# Mutations at the interface between a nanobody and PqqD

The starting design was a 125-residue nanobody (VHH) modelled against a helical face and neighbouring strand of coenzyme PQQ synthesis protein D (PqqD) from Hathewaya histolytica. All structures and binding outcomes here were computed predictions, not experimental measurements.

Target sequence: MKRGNNIKRNDNFLLYVPHIKHKEWELRKGNIVLFFRHDKVIEKVMAWLFNKPTVTDIKLDKISSQVWLLIDDKKNILEIAEKIRENTKDNLEISSKRLILFLRYLCSKGWIYFTK

Starting nanobody: QVQLVESGGGSVQAGGSLRLSCAASGYTSSLVRMGWFRQAPGKEREGVAALSLFFGRPYYADSVKGRFTVSLDNAKNTVYLQMNSLKPEDTALYYCAAREDYSSDWSDPETYDYWGQGTQVTVSA

Residues are numbered sequentially along each chain, not by an antibody scheme. In the binder's CDR2, F54 rested against target L101, F102 and Y105, and F55 against target I63, S64, R98 and F102. In CDR3, Y102 contacted target L60, F102 and Y105 and hydrogen-bonded to S64, while binder S103 lay against target I58. Target Y105 also met V32 of CDR1 and formed a backbone hydrogen bond with E100 of CDR3.

Each variant was compared with the reference, the best design up to that point.

## 1. R57->T + D101->E

In the starting design, binder R57 (CDR2) only grazed target K62, and binder D101 (CDR3) had no consistent partner. Predicted binding was stronger, and the variant became the reference.

T57 touched and hydrogen-bonded to target D61, and E101 formed a salt bridge with target K109. Binder F55 also gained contact with target L99, and binder Y102 with target I58. Glutamate's extra methylene probably brought its charge within reach of the lysine, although either mutation could have supplied the gain.

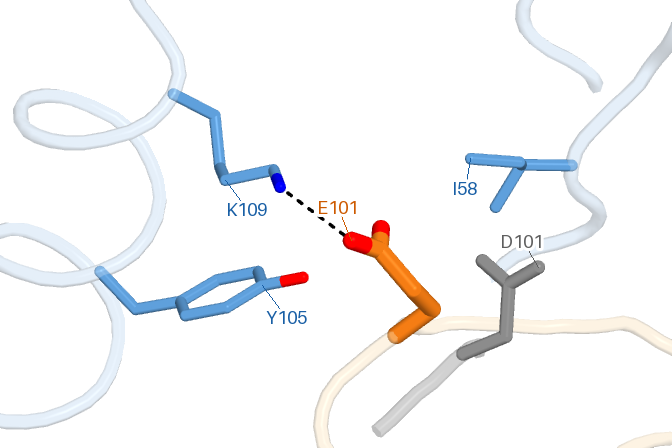
Binder D101->E, with the old side chain in gray, the new in orange, and target I58, Y105 and K109 in blue. Only one of the repeated predictions is pictured each time, with dashes for its possible hydrogen bonds; the description keeps to bonds found in a majority of the models.

## 2. F55->L + T57->V + Y102->M

Binder F55 sat among target I63, S64, V67, R98, L99 and F102, and T57 bonded to target D61. Binder Y102 touched target I58, L60 and Y105, with hydrogen bonds to D61 and S64. The predicted effect was negative, so the reference stood.

L55 reached only I63 and S64. V57 and M102 still touched the target, but the hydrogen bonds to D61 and S64 were gone. A less completely filled pocket and the missing hydroxyls were both plausible costs.

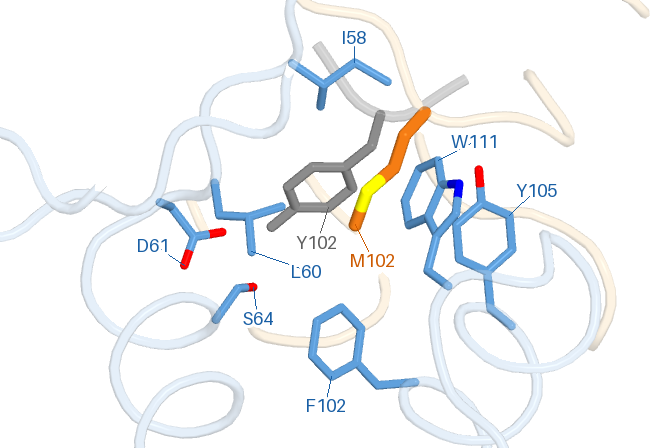
Binder Y102->M among target residues including L60, D61, S64, F102 and Y105.

## 3. F54->L + Y59->V + S104->N

Binder F54 lay against target L101, F102 and Y105, Y59 (CDR2) brushed target D61, and S104 (CDR3) hydrogen-bonded to the backbone of target K59. Predicted binding was much weaker, and the variant was dropped.

The binder could not be placed reliably, so its new contacts were unknown. Removing a ring from beside the target's aromatic residues may have mattered, but the mutations could not be separated.

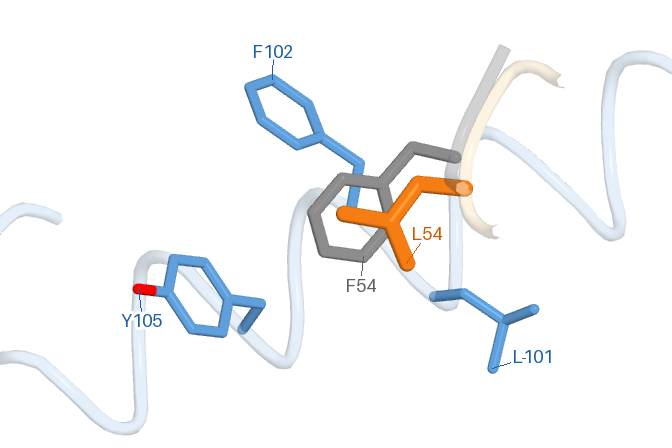
Binder F54->L beside target L101, F102 and Y105.

## 4. E100->T + Y102->I + S103->G

Within CDR3, E100 lightly touched target Y105 and S103 target K59. Binder Y102 spanned target I58, L60 and Y105 and bonded to D61 and S64. Together the mutations had a positive predicted effect and were carried forward.

I102 kept contact with I58 and Y105, including a backbone hydrogen bond to the latter, while T100 and G103 made only marginal contacts. The tyrosine's bonds to D61 and S64 were thus dispensable in this combination. A compact hydrophobic residue beside a flexible glycine may have let the loop settle better along the target strand.

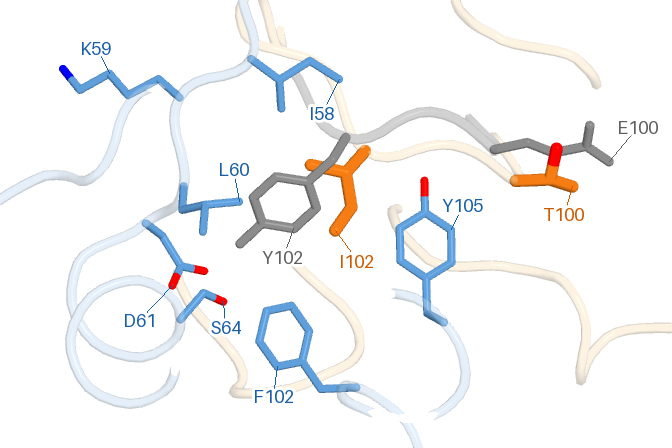
Binder Y102->I + E100->T, with target residues including I58, L60, D61, S64 and Y105.

## 5. Y59->F + S104->G

Binder Y59 skimmed target D61, while S104 now hydrogen-bonded to the backbone of target D57 and K59. With both hydroxyls removed, predicted binding was weaker, and the reference was kept.

F59 still skimmed D61, but G104 had no lasting contact, and a new bond from binder S52 to target D61 did not compensate. The likelier cost was at position 104, where serine had tied CDR3 to the strand.

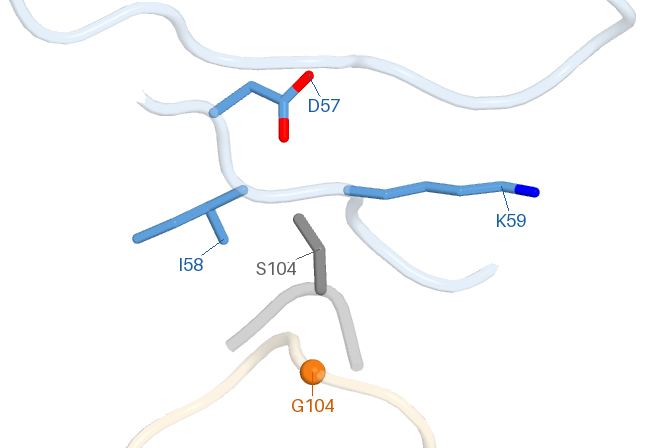
Binder S104->G alongside target D57, I58 and K59.

## 6. T57->R + I102->A + G103->S

Binder T57 bonded to target D61, I102 rested on target I58 and Y105, and G103 grazed I58. The predicted effect was strongly negative, and none of the mutations was retained.

No dependable binding geometry emerged. Alanine would offer much less hydrophobic surface than isoleucine, though the two reversions to starting residues may also have contributed.

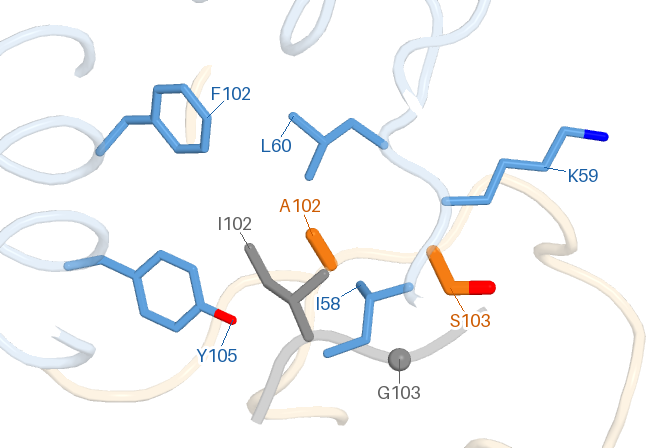
Binder I102->A + G103->S near target I58, K59, L60, F102 and Y105.

## 7. I102->M + S104->D

These mutations replaced the binder isoleucine touching target I58 and Y105 and the serine bonded to the backbone of target D57 and K59. Weaker predicted binding left the reference in place.

M102 contacted target L60, F102 and Y105 but not I58. D104 touched K59 without the backbone bonds, and binder E101 lost a hydrogen bond to Y105. Unlike serine, a charged aspartate side chain cannot donate a hydrogen bond, which may have made it a poorer partner for the strand.

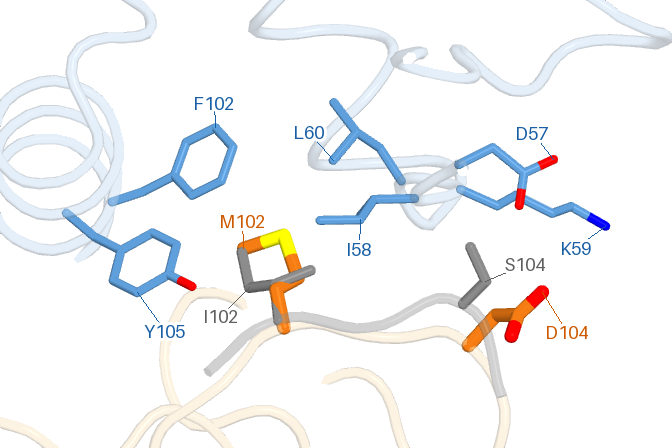
Binder I102->M + S104->D with target D57 through L60, F102 and Y105.

## 8. F55->V + S104->P

Binder F55 occupied the helical pocket around target I63, V67, L99 and F102, and S104 held the target strand. Predicted binding became far weaker, and the pair was discarded.

The modelled complex was too uncertain to yield contacts. Valine would probably underfill the pocket, while proline would remove both a hydroxyl and a backbone NH and constrain the loop.

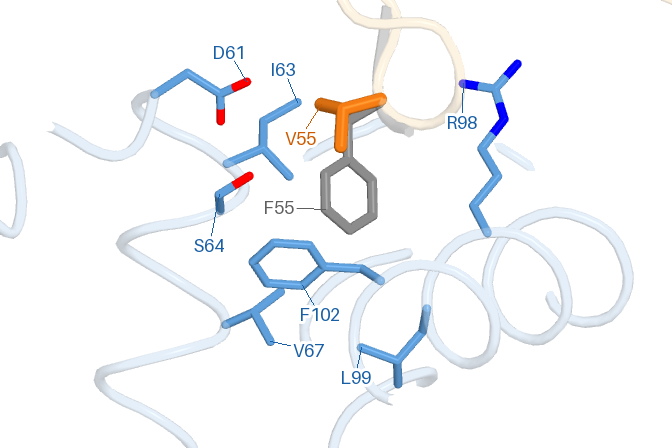
Binder F55->V, overlaid on the reference pose, with target residues including I63, V67, R98, L99 and F102.

## 9. I102->T + S104->T

Threonine replaced both binder I102, which lay on target I58 and Y105, and S104, which bonded to target D57 and K59. A large negative predicted effect meant that the reference stayed.

The binder's position was unresolved. T102 would put a polar group against a hydrophobic surface, and T104, though keeping a hydroxyl, would add a methyl that might crowd the strand.

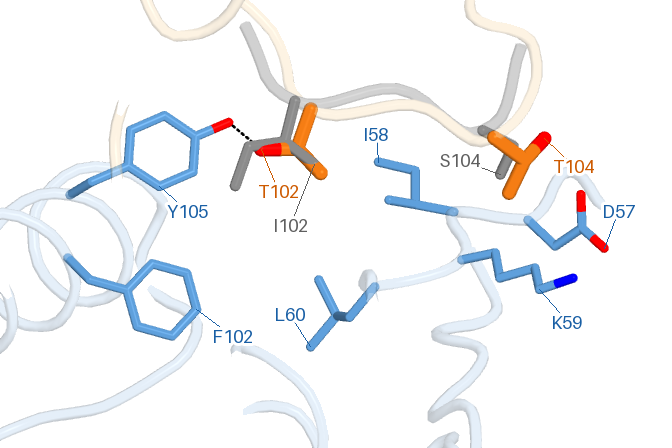
Binder I102->T + S104->T facing target D57 through L60, F102 and Y105.

## 10. S52->N + F54->M

In CDR2, S52 made only glancing contact with target D61, whereas F54 leaned on target L101, F102 and Y105. The variant was predicted to bind much more weakly and was set aside.

Its contacts could not be assigned with confidence. As with leucine in variant 3, methionine may have been a poor substitute for a flat, rigid ring, although the larger residue at 52 could also have interfered.

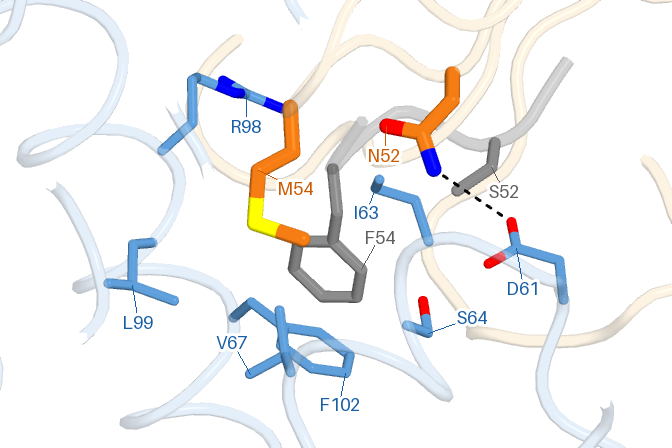
Binder F54->M + S52->N, with target residues including D61, I63, R98 and F102.

## 11. F55->V + T57->N

Binder F55 filled the pocket between the target helices, and T57 bonded to D61 in the adjoining target loop. The predicted effect was sharply negative, leaving the reference unchanged.

No reliable placement was obtained. The valine shared with variant 8 pointed to lost bulk at position 55, but neither variant tested it alone.

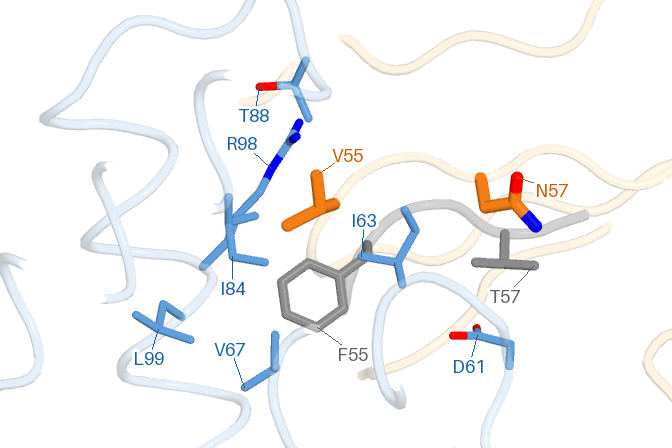
Binder F55->V + T57->N among target residues including D61, I63, V67, R98 and L99.

## 12. R33->D + G56->E

Neither binder R33 (CDR1) nor G56 (CDR2) had a persistent contact with the target. Predicted binding strengthened, making this variant the new reference.

E56 lay against target R98 and formed a salt bridge with it. Binder S52 gained a bond to target D61, I102 reached target L60, and S104 rested on target D57. Hydrogen bonds from binder E101 to target Y105 and from S104 to the target K59 backbone were lost. The new charge pair was the most direct explanation, although D33, still without a partner, might have helped indirectly by making the binder more negative near a basic surface.

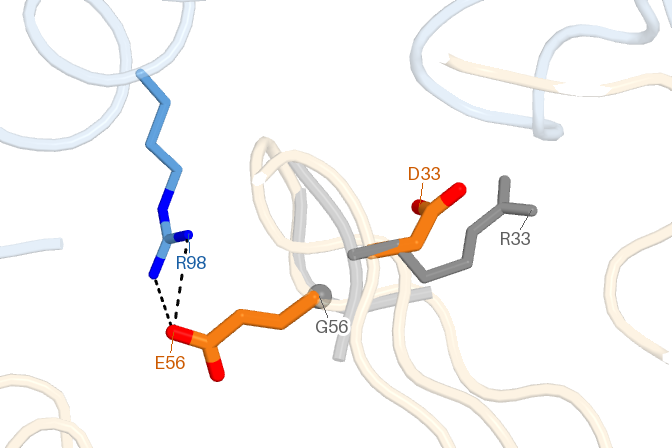
Binder G56->E + R33->D, shown with target R98.

## 13. F55->W + T57->R

Binder F55 contacted target I63, S64, V67, R98, L99 and F102, and T57 bonded to target D61. Predicted binding was essentially unchanged, so the reference was retained.

W55 kept the pocket contacts and added a hydrogen bond to S64 and a backbone bond to R98. R57 touched target I63 instead of D61, which lost its bond to binder S52 but gained one to binder Y59. The pocket appeared to accept a larger aromatic ring, with gains and losses perhaps cancelling.

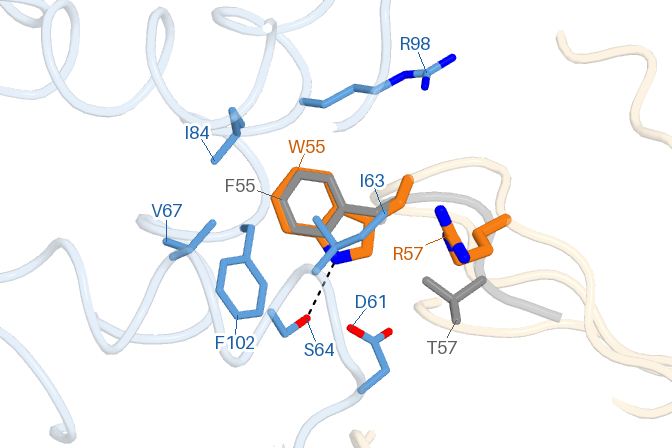
Binder F55->W + T57->R with target residues including D61, I63, S64, R98 and F102.

## 14. S29->G + Y59->F

Binder S29 (CDR1) brushed target R3, and Y59 rested against target D61. The predicted effect was about neutral, and neither mutation was adopted.

G29 had no regular partner, and F59 touched D61 only lightly. Both hydroxyls seemed dispensable, supporting the inference that S104->G was the costlier mutation in variant 5.

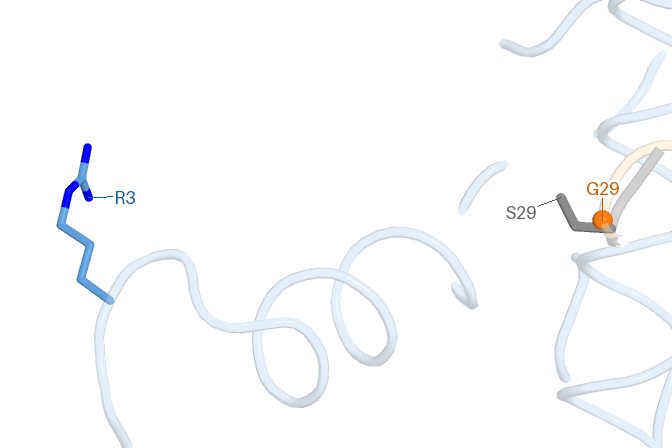
Binder S29->G near target R3.

## 15. F54->P + I102->V

Binder F54 contacted target L101, F102 and Y105 and made a backbone hydrogen bond to R98, while binder I102 covered target I58, L60 and Y105. Far weaker predicted binding ruled the variant out.

The model gave no trustworthy arrangement of the two chains. Proline would remove the aromatic ring and restrict the CDR2 backbone, and valine would shorten the CDR3 contact, so packing around target Y105 may have suffered from both.

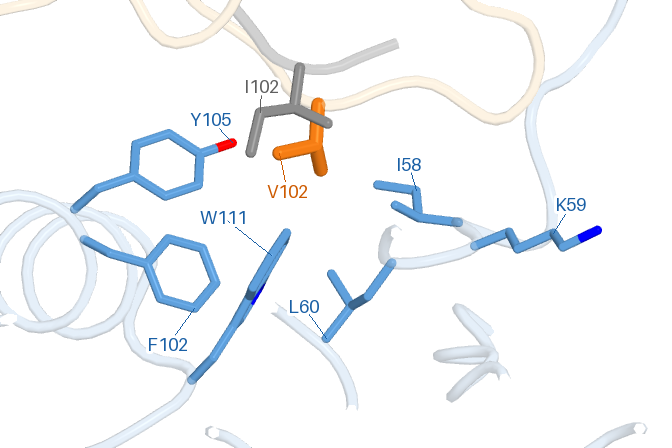
Binder I102->V beside target residues including I58, L60, F102 and Y105.

## 16. S52->G + E56->R + I102->Y

Binder S52 bonded to target D61, E56 paired with target R98, and I102 lay on target I58, L60 and Y105. The predicted effect was strongly negative, and the reference held.

The binder shifted position, none of the new residues kept a stable contact, and binder F54 lost its backbone bond to R98. Repulsion between R56 and target R98 was a plausible cause. Tyrosine had been accommodated at binder position 102 earlier, though with different neighbours.

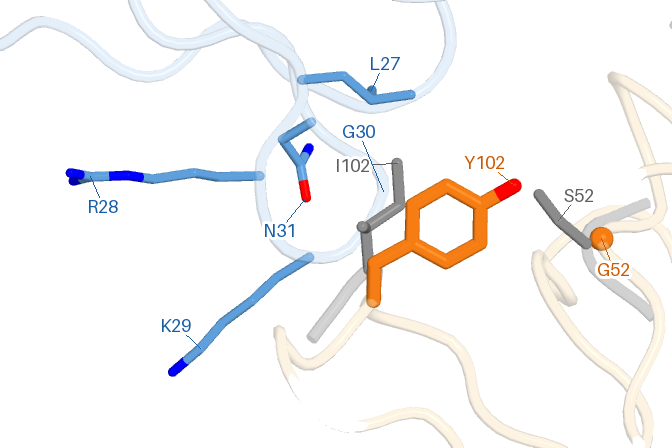
Binder I102->Y + S52->G, with the reference binder overlaid on the variant's pose, beside target L27 through N31.

## The final design and what the target favors

Variant 12 was the best design overall, with much stronger predicted binding than the start. It carried R33->D + G56->E + R57->T + E100->T + D101->E + Y102->I + S103->G, and its interface was modelled with confidence.

Final nanobody: QVQLVESGGGSVQAGGSLRLSCAASGYTSSLVDMGWFRQAPGKEREGVAALSLFFETPYYADSVKGRFTVSLDNAKNTVYLQMNSLKPEDTALYYCAARTEIGSDWSDPETYDYWGQGTQVTVSA

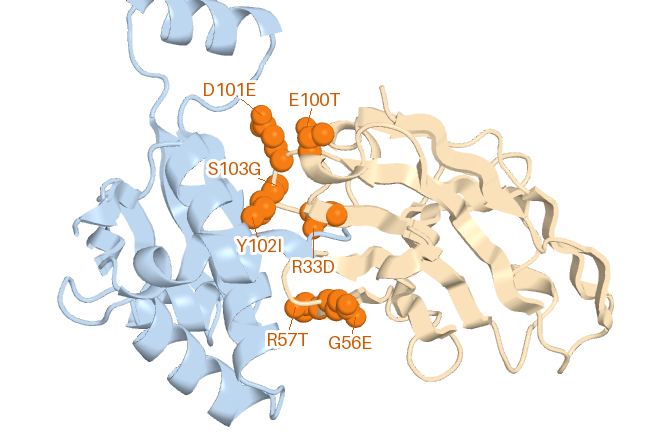
The final complex, with the target in pale blue, the binder in pale orange, and side chains that differ from the start as orange spheres.

Because mutations always came in groups, preferences at single positions remain inferences. The predictions favored a hydrophobic centre on the binder: phenylalanine at 54 against target L101, F102 and Y105, a large aromatic residue at 55 between the helices, and isoleucine at 102, followed by glycine, against target I58, L60 and Y105. Around it, they favored glutamates at 56 and 101 to pair with target R98 and K109, small hydroxyl residues at 52 and 57 for target D61, and serine at 104 beside the target strand.

The predictions disfavored combinations that removed the ring at binder 54 or 55, put a smaller residue or methionine in place of I102, replaced S104, or set a positive charge at 56 opposite target R98.